User: The target is sarcosine oxidase subunit gamma from Rhodobacterales.

Target sequence: MTLTARPALSGLPKRHGAMTLDLVAPGPLTTIAPYAGKVEAVSQTLEKAHGLVLPATGTLTTSRSTSLQWFGRDMWLLSGVTPGAGLSAHAALTDQSDGWAVFDLTGPDGAAVMARLTPVDLRLSACPVGTAIRTEAEHMMVAITRTAPDNLRIIGFRSMAKSLAHAIETAMERVAAG

Starting minibinder sequence: GPREELIQALKKLTQKLEGLEEELIYYIAKNPGHKNTEEAKKMLQQVKKLEREAHELTIELEDQ

Computed backbone of the complex, before any changes:
Amino acid sequence: MTLTARPALSGLPKRHGAMTLDLVAPGPLTTIAPYAGKVEAVSQTLEKAHGLVLPATGTLTTSRSTSLQWFGRDMWLLSGVTPGAGLSAHAALTDQSDGWAVFDLTGPDGAAVMARLTPVDLRLSACPVGTAIRTEAEHMMVAITRTAPDNLRIIGFRSMAKSLAHAIETAMERVAAG
Amino acid sequence: GPREELIQALKKLTQKLEGLEEELIYYIAKNPGHKNTEEAKKMLQQVKKLEREAHELTIELEDQ
């Protein structure tokens, strides 16, 4: 048996009613876990290298094509750029570029779609632009960010991408049907 | 059948490995310079390798 690297999913974008699910090519993905006592040093290094400070718990910040989101307890995800030199002195860095699949769920009914899959309230009033969440969708671990009033970005493990996309598409169909 | 059963087992294994990966990353970050941290880094490398292999085999089996 020969194991080869393959795309996480094909057949997107998919539309149902006013909602679209599409696969995103996020560029490099790195988890950043500051060493004890080094959170401020990490934030300063990121600001110098990428123009972004570490965001508060539950938030996302962006600069051009680079984003930085809270990603768990003392953990952040840097997207769109390889970490700048010097960051490794202050944080454990883990390359995640091959381990995750990223989706954009676009349209006015994203909260209604995701309400079928996750316990977190994703209505815009509860989840304003810049909100970053770690939760489960259909028992699959996901990170969800509100990147625009009509867009939820959903990150799941690459091995679960087919199952996750299917669950979201099914929910889109049900919302479209009424 | 045996193919679908293997796919489901691989997905369950991958989920467990991903959880362990997060615990290892957290431990490494909180214990710089500890002798156990170097072993945790080695284990993290092996966990990520197995995740990748499990993922690729899952895709291969699903494409059949």

Every structure and binding effect here is computed, not measured.

Does the binder mutant Lys48Thr+Ile59Trp show enhanced affinity over the starting template?

Advisor: No, predicted affinity is diminished. On the binder's second helix, Lys48 lies against target Thr94 and hydrogen-bonds to Gln96 and the backbone of Asp95, while binder Ile59 rests on target Arg6. The mutant has no reliable docked structure, and the effects of its two mutations cannot be separated. The template stays.

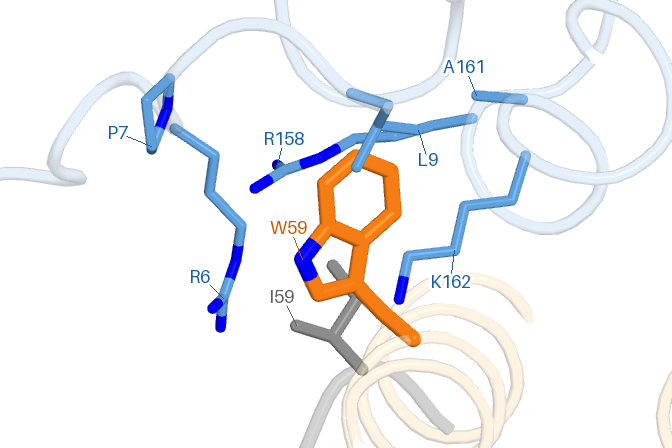
Ile59Trp near target Arg6, Arg158 and Lys162, with the old side chain gray, the new one orange and target residues blue. Each close-up shows one of several predicted models, with close polar atoms joined by dashes; the text counts only contacts that most of the models share.

User: In what direction, if any, would Lys48Tyr move binding?

Advisor: Downward, by prediction, so Lys48 stays. The mutant's position on the target is uncertain. A rigid aromatic ring probably cannot imitate lysine, whose flexible chain runs along target Thr94 and brings an amino group to the Asp95 backbone and Gln96.

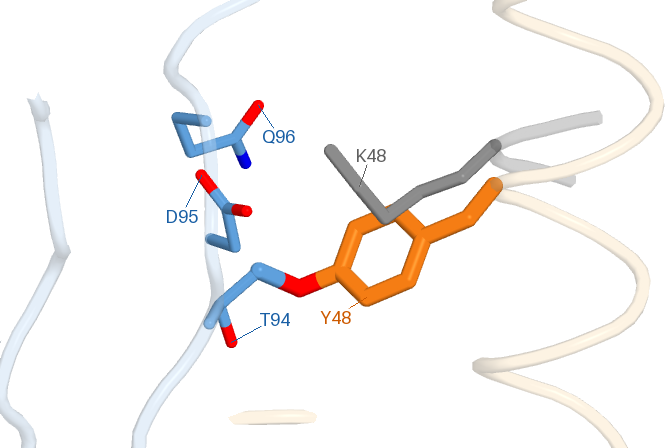
Lys48Tyr beside target Thr94, Asp95 and Gln96.

User: Relative to the template, is Leu44His a tighter or a looser binder?

Advisor: Much tighter, in the prediction. Leu44, on the binder's second helix, only grazes target Thr94, whereas histidine settles against it. A flat, polar ring may suit this small, hydroxyl-bearing strand residue better than a branched hydrocarbon does. Farther along the helix, binder His55 also gains a hydrogen bond to target Ser159. This mutant becomes the template.

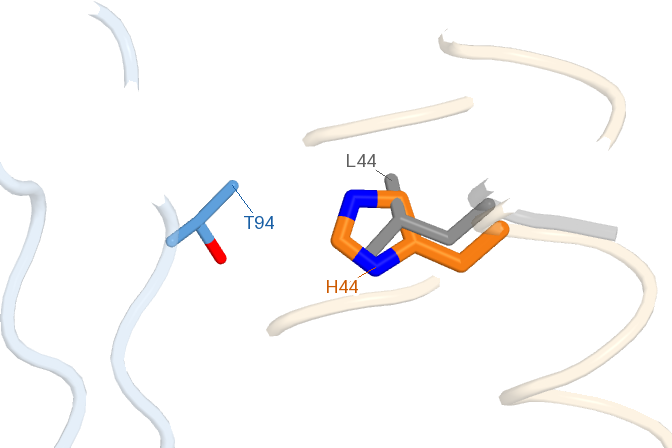
Leu44His beside target Thr94.

User: I'm thinking about Glu21Thr for the binder. Worth it?

Advisor: Probably not; binding is predicted to fall. Glu21, on the first helix, hydrogen-bonds to target Gln96, but threonine makes no lasting contact, perhaps because it is too short. Binder Ile25 also loses touch with target Thr94. Binder Gln15 gains a hydrogen bond to the target's Met141 backbone, and binder Glu18 meets target Trp100, yet these apparently do not compensate. Glu21 stays.

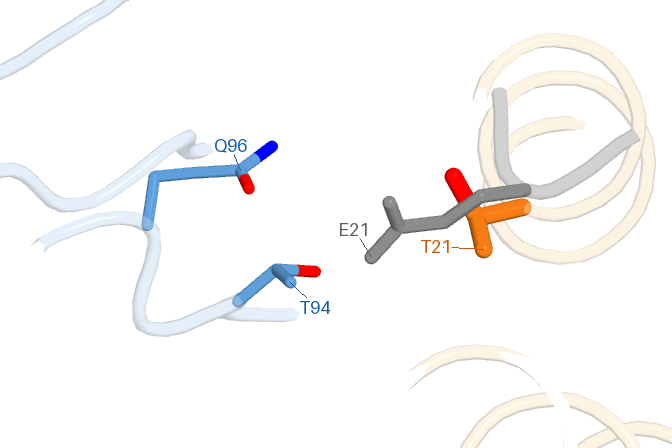
Glu21Thr with target Thr94 and Gln96.

User: Does Glu60Trp show enhanced affinity over the template?

Advisor: No, computed affinity is greatly diminished, and the mutation is dropped. Glu60, near the end of the binder's second helix, forms a salt bridge with target Arg6 in the starting design but only brushes it in this template. The mutant cannot be placed reliably, and so faint a contact does not explain so large a loss.

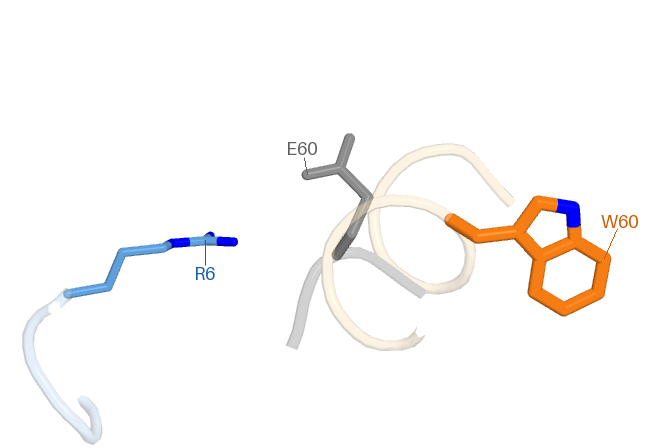
Glu60Trp overlaid on the template's pose, near target Arg6.

User: Which way, if any, would Ala29Phe move binding?

Advisor: Sharply downward, as modelled. Late in the binder's first helix, Ala29 nestles against target Ala33 and Tyr35, and its backbone hydrogen-bonds to that of target Ala36. No dependable complex emerges with phenylalanine. Where two backbones come this close, there is likely room for a methyl group but not a benzyl group. Ala29 stays.

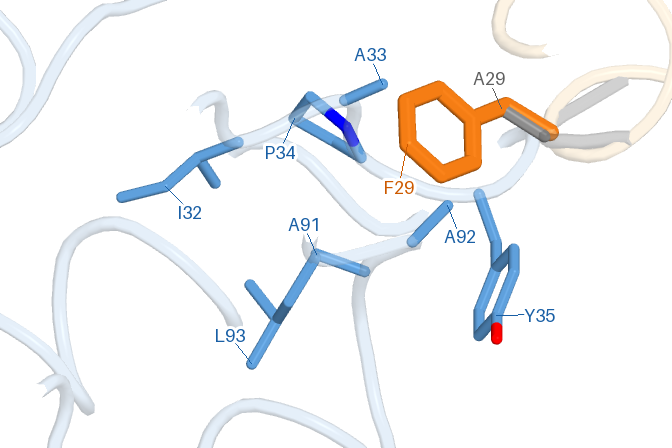
Ala29Phe overlaid on the template's pose, with target Ala33, Pro34, Tyr35 and Ala92.

User: Is Glu21Asn a tighter or a looser binder than the template?

Advisor: Far looser, by prediction, so it is not kept. Binder Glu21 hydrogen-bonds to target Gln96, and the mutant has no clear binding mode. Asparagine can form hydrogen bonds too, but it is shorter and neutral, which suggests that reach or charge matters beyond polarity alone.

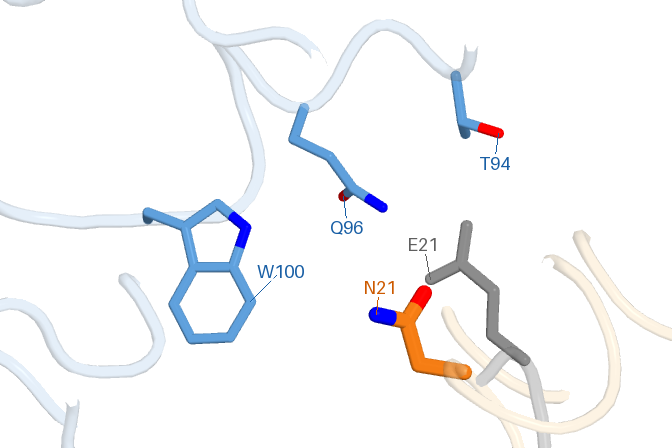
Glu21Asn with target Thr94, Gln96 and Trp100.

User: What about His44Ile? Is it worth making?

Advisor: Probably not; a large drop in binding is predicted. Binder His44 leans on target Thr94, and with isoleucine the docking becomes uncertain. Both leucine and isoleucine fare worse than histidine here, so the ring's shape or polarity seems to count for more than hydrophobicity. The template keeps His44.

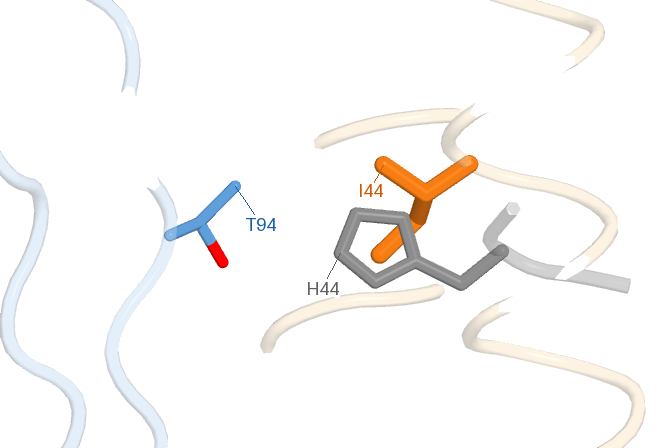
His44Ile beside target Thr94.

User: Does Glu21Leu enhance affinity over the template?

Advisor: No, predicted affinity is much diminished. Leucine's side chain cannot make glutamate's hydrogen bond to target Gln96, and the mutant has no trustworthy placement. With threonine, asparagine and leucine all falling short, this binder position appears to prefer a long side chain ending in a carboxylate. Glu21 remains.

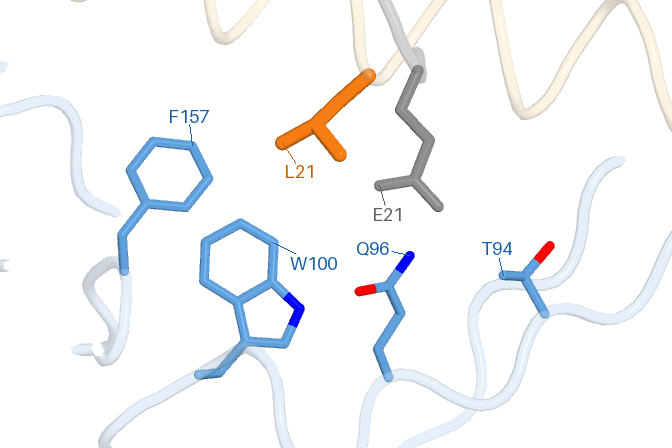
Glu21Leu with target Thr94, Gln96, Trp100 and Phe157.

User: In what direction would His55Thr+Glu62Tyr move binding?

Advisor: Steeply downward, in the computation, and neither mutation is kept. On the binder's second helix, His55 sits against target Arg158 and Ser159, hydrogen-bonding to the serine's backbone and side chain, while binder Glu62 touches target Lys162. The mutant's contacts are unresolved. Threonine may lack histidine's reach, and tyrosine removes a negative charge beside a lysine, but either could be responsible.

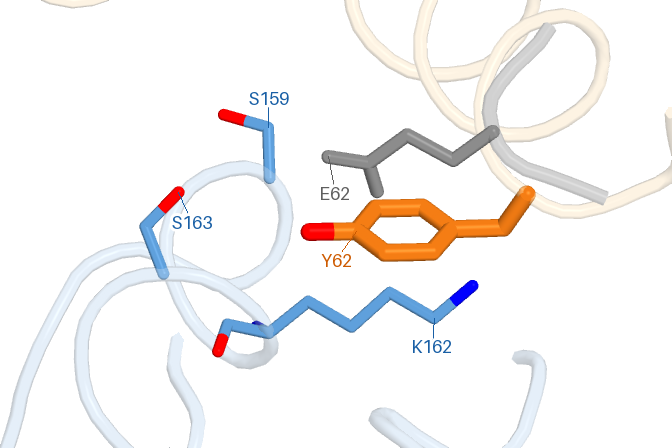
Glu62Tyr overlaid on the template's pose, with target Ser159, Lys162 and Ser163.

User: Relative to the template, is Lys11Thr+Lys30Phe tighter or looser?

Advisor: It is predicted to be much looser. These lysines lie far apart on the binder's first helix. Lys11 rests on target Met160 and hydrogen-bonds to Ser163, while Lys30 forms a salt bridge with target Asp74. The mutant yields no convincing complex. Lost reach at one position and lost charge at the other are both plausible causes, so neither can be singled out. Both lysines stay.

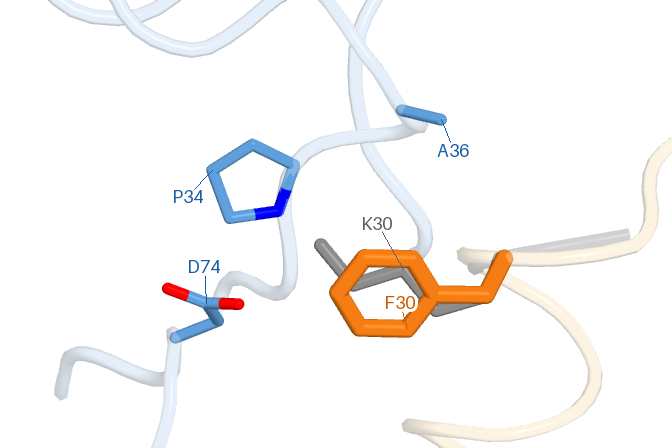
Lys30Phe overlaid on the template's pose, with target Pro34, Ala36 and Asp74.

User: I'm considering Lys48Glu. Worth it?

Advisor: Probably not; binding is expected to fall a long way. Binder Lys48 lies along target Thr94 and hydrogen-bonds to Gln96 and the Asp95 backbone. Where glutamate would sit is unclear, but it cannot donate hydrogen bonds as lysine does, and it brings negative charge toward an acidic stretch of the target. Together with Lys48Tyr, this suggests a need for a flexible, positive donor. The template is unchanged.

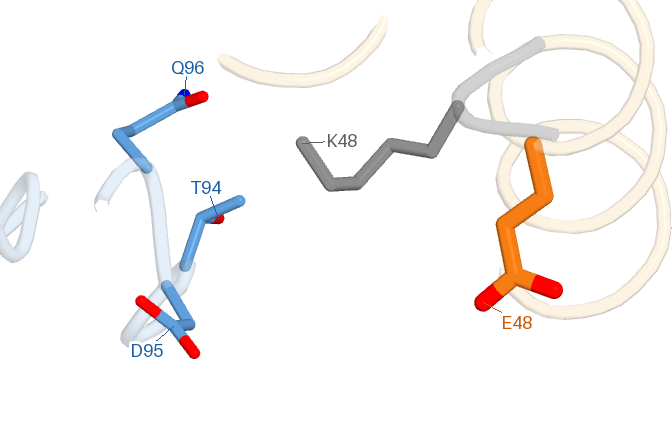
Lys48Glu overlaid on the template's pose, with target Thr94, Asp95 and Gln96.

User: Does Glu60Leu show enhanced affinity over the template?

Advisor: No, modelled affinity is strongly diminished, so Glu60 stays. This binder residue only skims target Arg6, yet leucine, like tryptophan, leaves the docking in doubt. Removing a negative charge or exposing a hydrophobic group may be costly, though the contacts do not establish why.

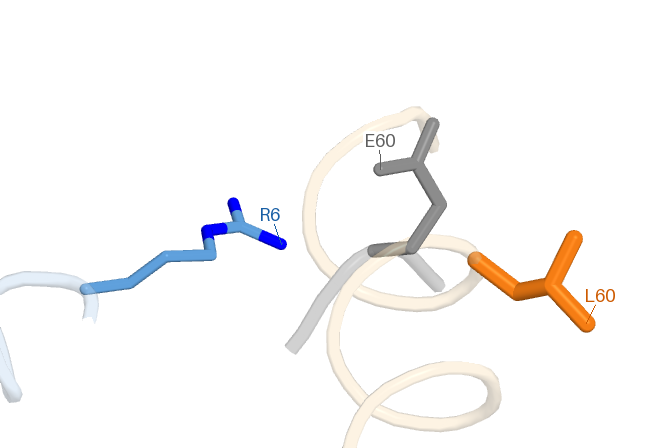
Glu60Leu overlaid on the template's pose, near target Arg6.

User: In what direction, if any, would Gln15Met+Glu56Asp move binding?

Advisor: Upward, by prediction. On the binder's first helix, Met15 lies against target Phe157 and Met160 just as glutamine does, and its nonpolar side chain plausibly suits them better. On the second helix, Glu56 forms salt bridges with target Arg6 and Arg158, while the shorter Asp56 keeps only the bridge to Arg158. Binder Thr14 also gains contact with target Phe157, and binder Ile59 with target Ser159. Neither mutation can be credited alone, and both enter the template.

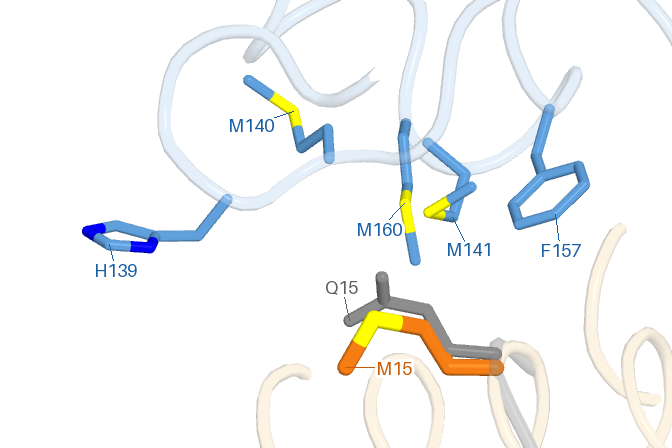
Gln15Met with target His139, Met140, Met141, Phe157 and Met160.

User: Is Glu18Ile+Leu57Met tighter or looser than this template?

Advisor: Far looser, as computed, and both mutations are dropped. Glu18, on the binder's first helix, touches target Phe157, while Leu57 on the second has no consistent target contact. The mutant cannot be docked with confidence. Isoleucine's branching near the backbone might fit poorly, or methionine might disturb the binder's own packing, but the pair leaves this open.

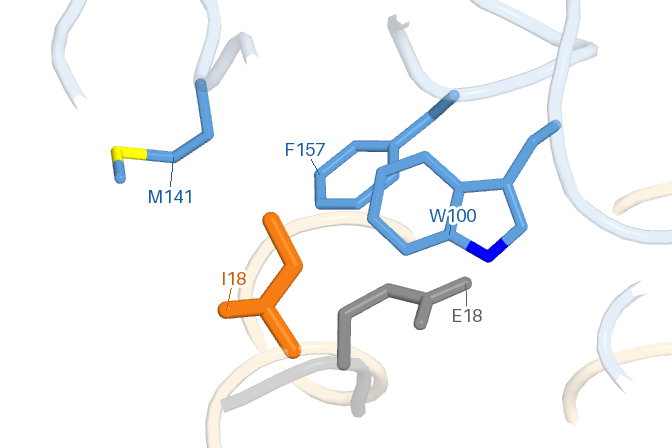
Glu18Ile overlaid on the template's pose, with target Trp100, Met141 and Phe157.

User: Would Glu60Tyr+Glu62Tyr be worth making?

Advisor: Probably not; a large loss of binding is predicted. Binder Glu60 now makes no persistent contact, and binder Glu62 lies against target Lys162. How the tyrosines would sit is unknown. Every mutant replacing either glutamate fares much worse, hinting that negative charge helps at this end of the helix, although these sparse contacts explain little. Both glutamates stay.

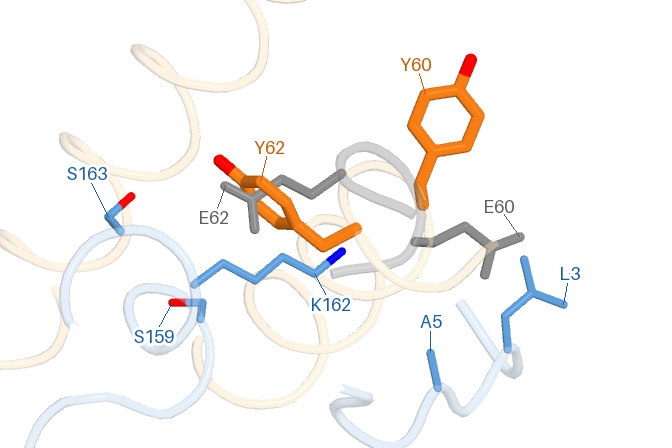
Glu60Tyr+Glu62Tyr overlaid on the template's pose, with target Leu3, Ala5, Ser159, Lys162 and Ser163.

User: Does Glu18Trp show enhanced affinity over the template?

Advisor: Yes, predicted affinity is greatly enhanced. Where binder Glu18 meets only target Phe157, tryptophan also reaches target Phe71, Met75, Gln96, Trp100 and Met141. Its broad indole ring likely covers an aromatic, methionine-rich patch that glutamate suits poorly and isoleucine may be too small to span. Binder His55 gains contact with target Phe157 but loses its hydrogen bond to the Ser159 backbone, and binder Ile25 parts from target Thr94. Trp18 joins the template.

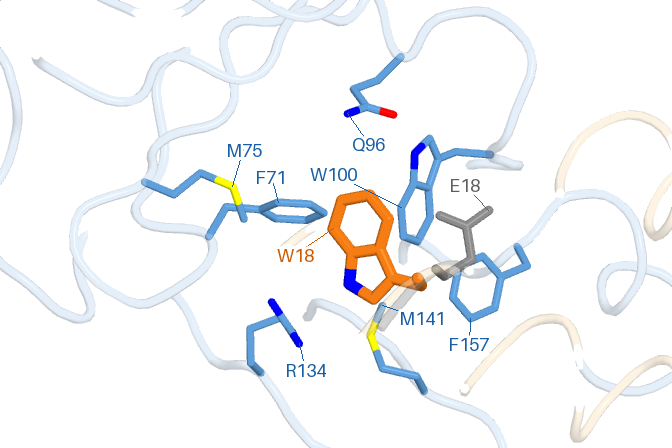
Glu18Trp among target Phe71, Met75, Gln96, Trp100, Met141 and Phe157.

User: Which design is best overall?

Advisor: The one carrying Gln15Met+Glu18Trp+Leu44His+Glu56Asp. It is predicted to bind far better than the start, and its interface is modelled with confidence.

Its sequence: GPREELIQALKKLTMKLWGLEEELIYYIAKNPGHKNTEEAKKMHQQVKKLEREAHDLTIELEDQ

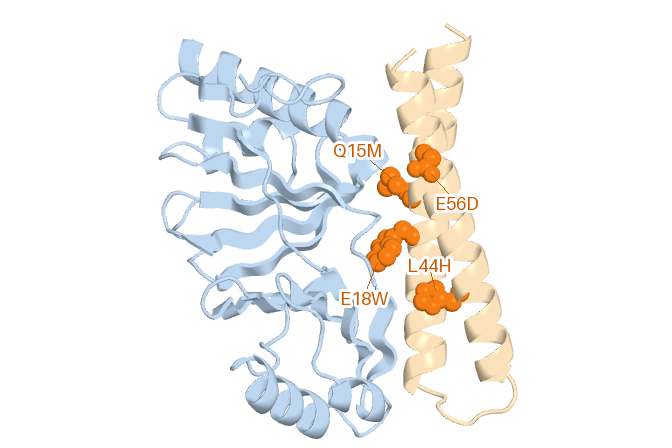
The whole final complex, with the target pale blue, the binder pale orange and the side chains that differ from the start as orange spheres.

User: What does this target want from a binder?

Advisor: The predictions favor a hydrophobic center flanked by polar contacts. The clearest gains come from a large aromatic ring at binder position 18, covering the target patch around Trp100, Met141 and Phe157, and from histidine at 44, against target Thr94. Methionine at 15, beside target Phe157 and Met160, is favored as a pair with aspartate at 56, facing target Arg158.

Around these, the predictions favor glutamate at 21 for target Gln96, lysine at 48 for target Thr94 and Gln96, and a small alanine at 29, where the backbones meet. Binder Lys11, Lys30, His55 and Glu62 also seem worth keeping, though that evidence comes only from double mutants.

They disfavor bulk at 29, shorter neutral side chains at 21, tyrosine or glutamate at 48, and branched hydrocarbons at 44. Hydrophobic replacements for binder Glu60 are also predicted to weaken binding, despite how little of the target it touches.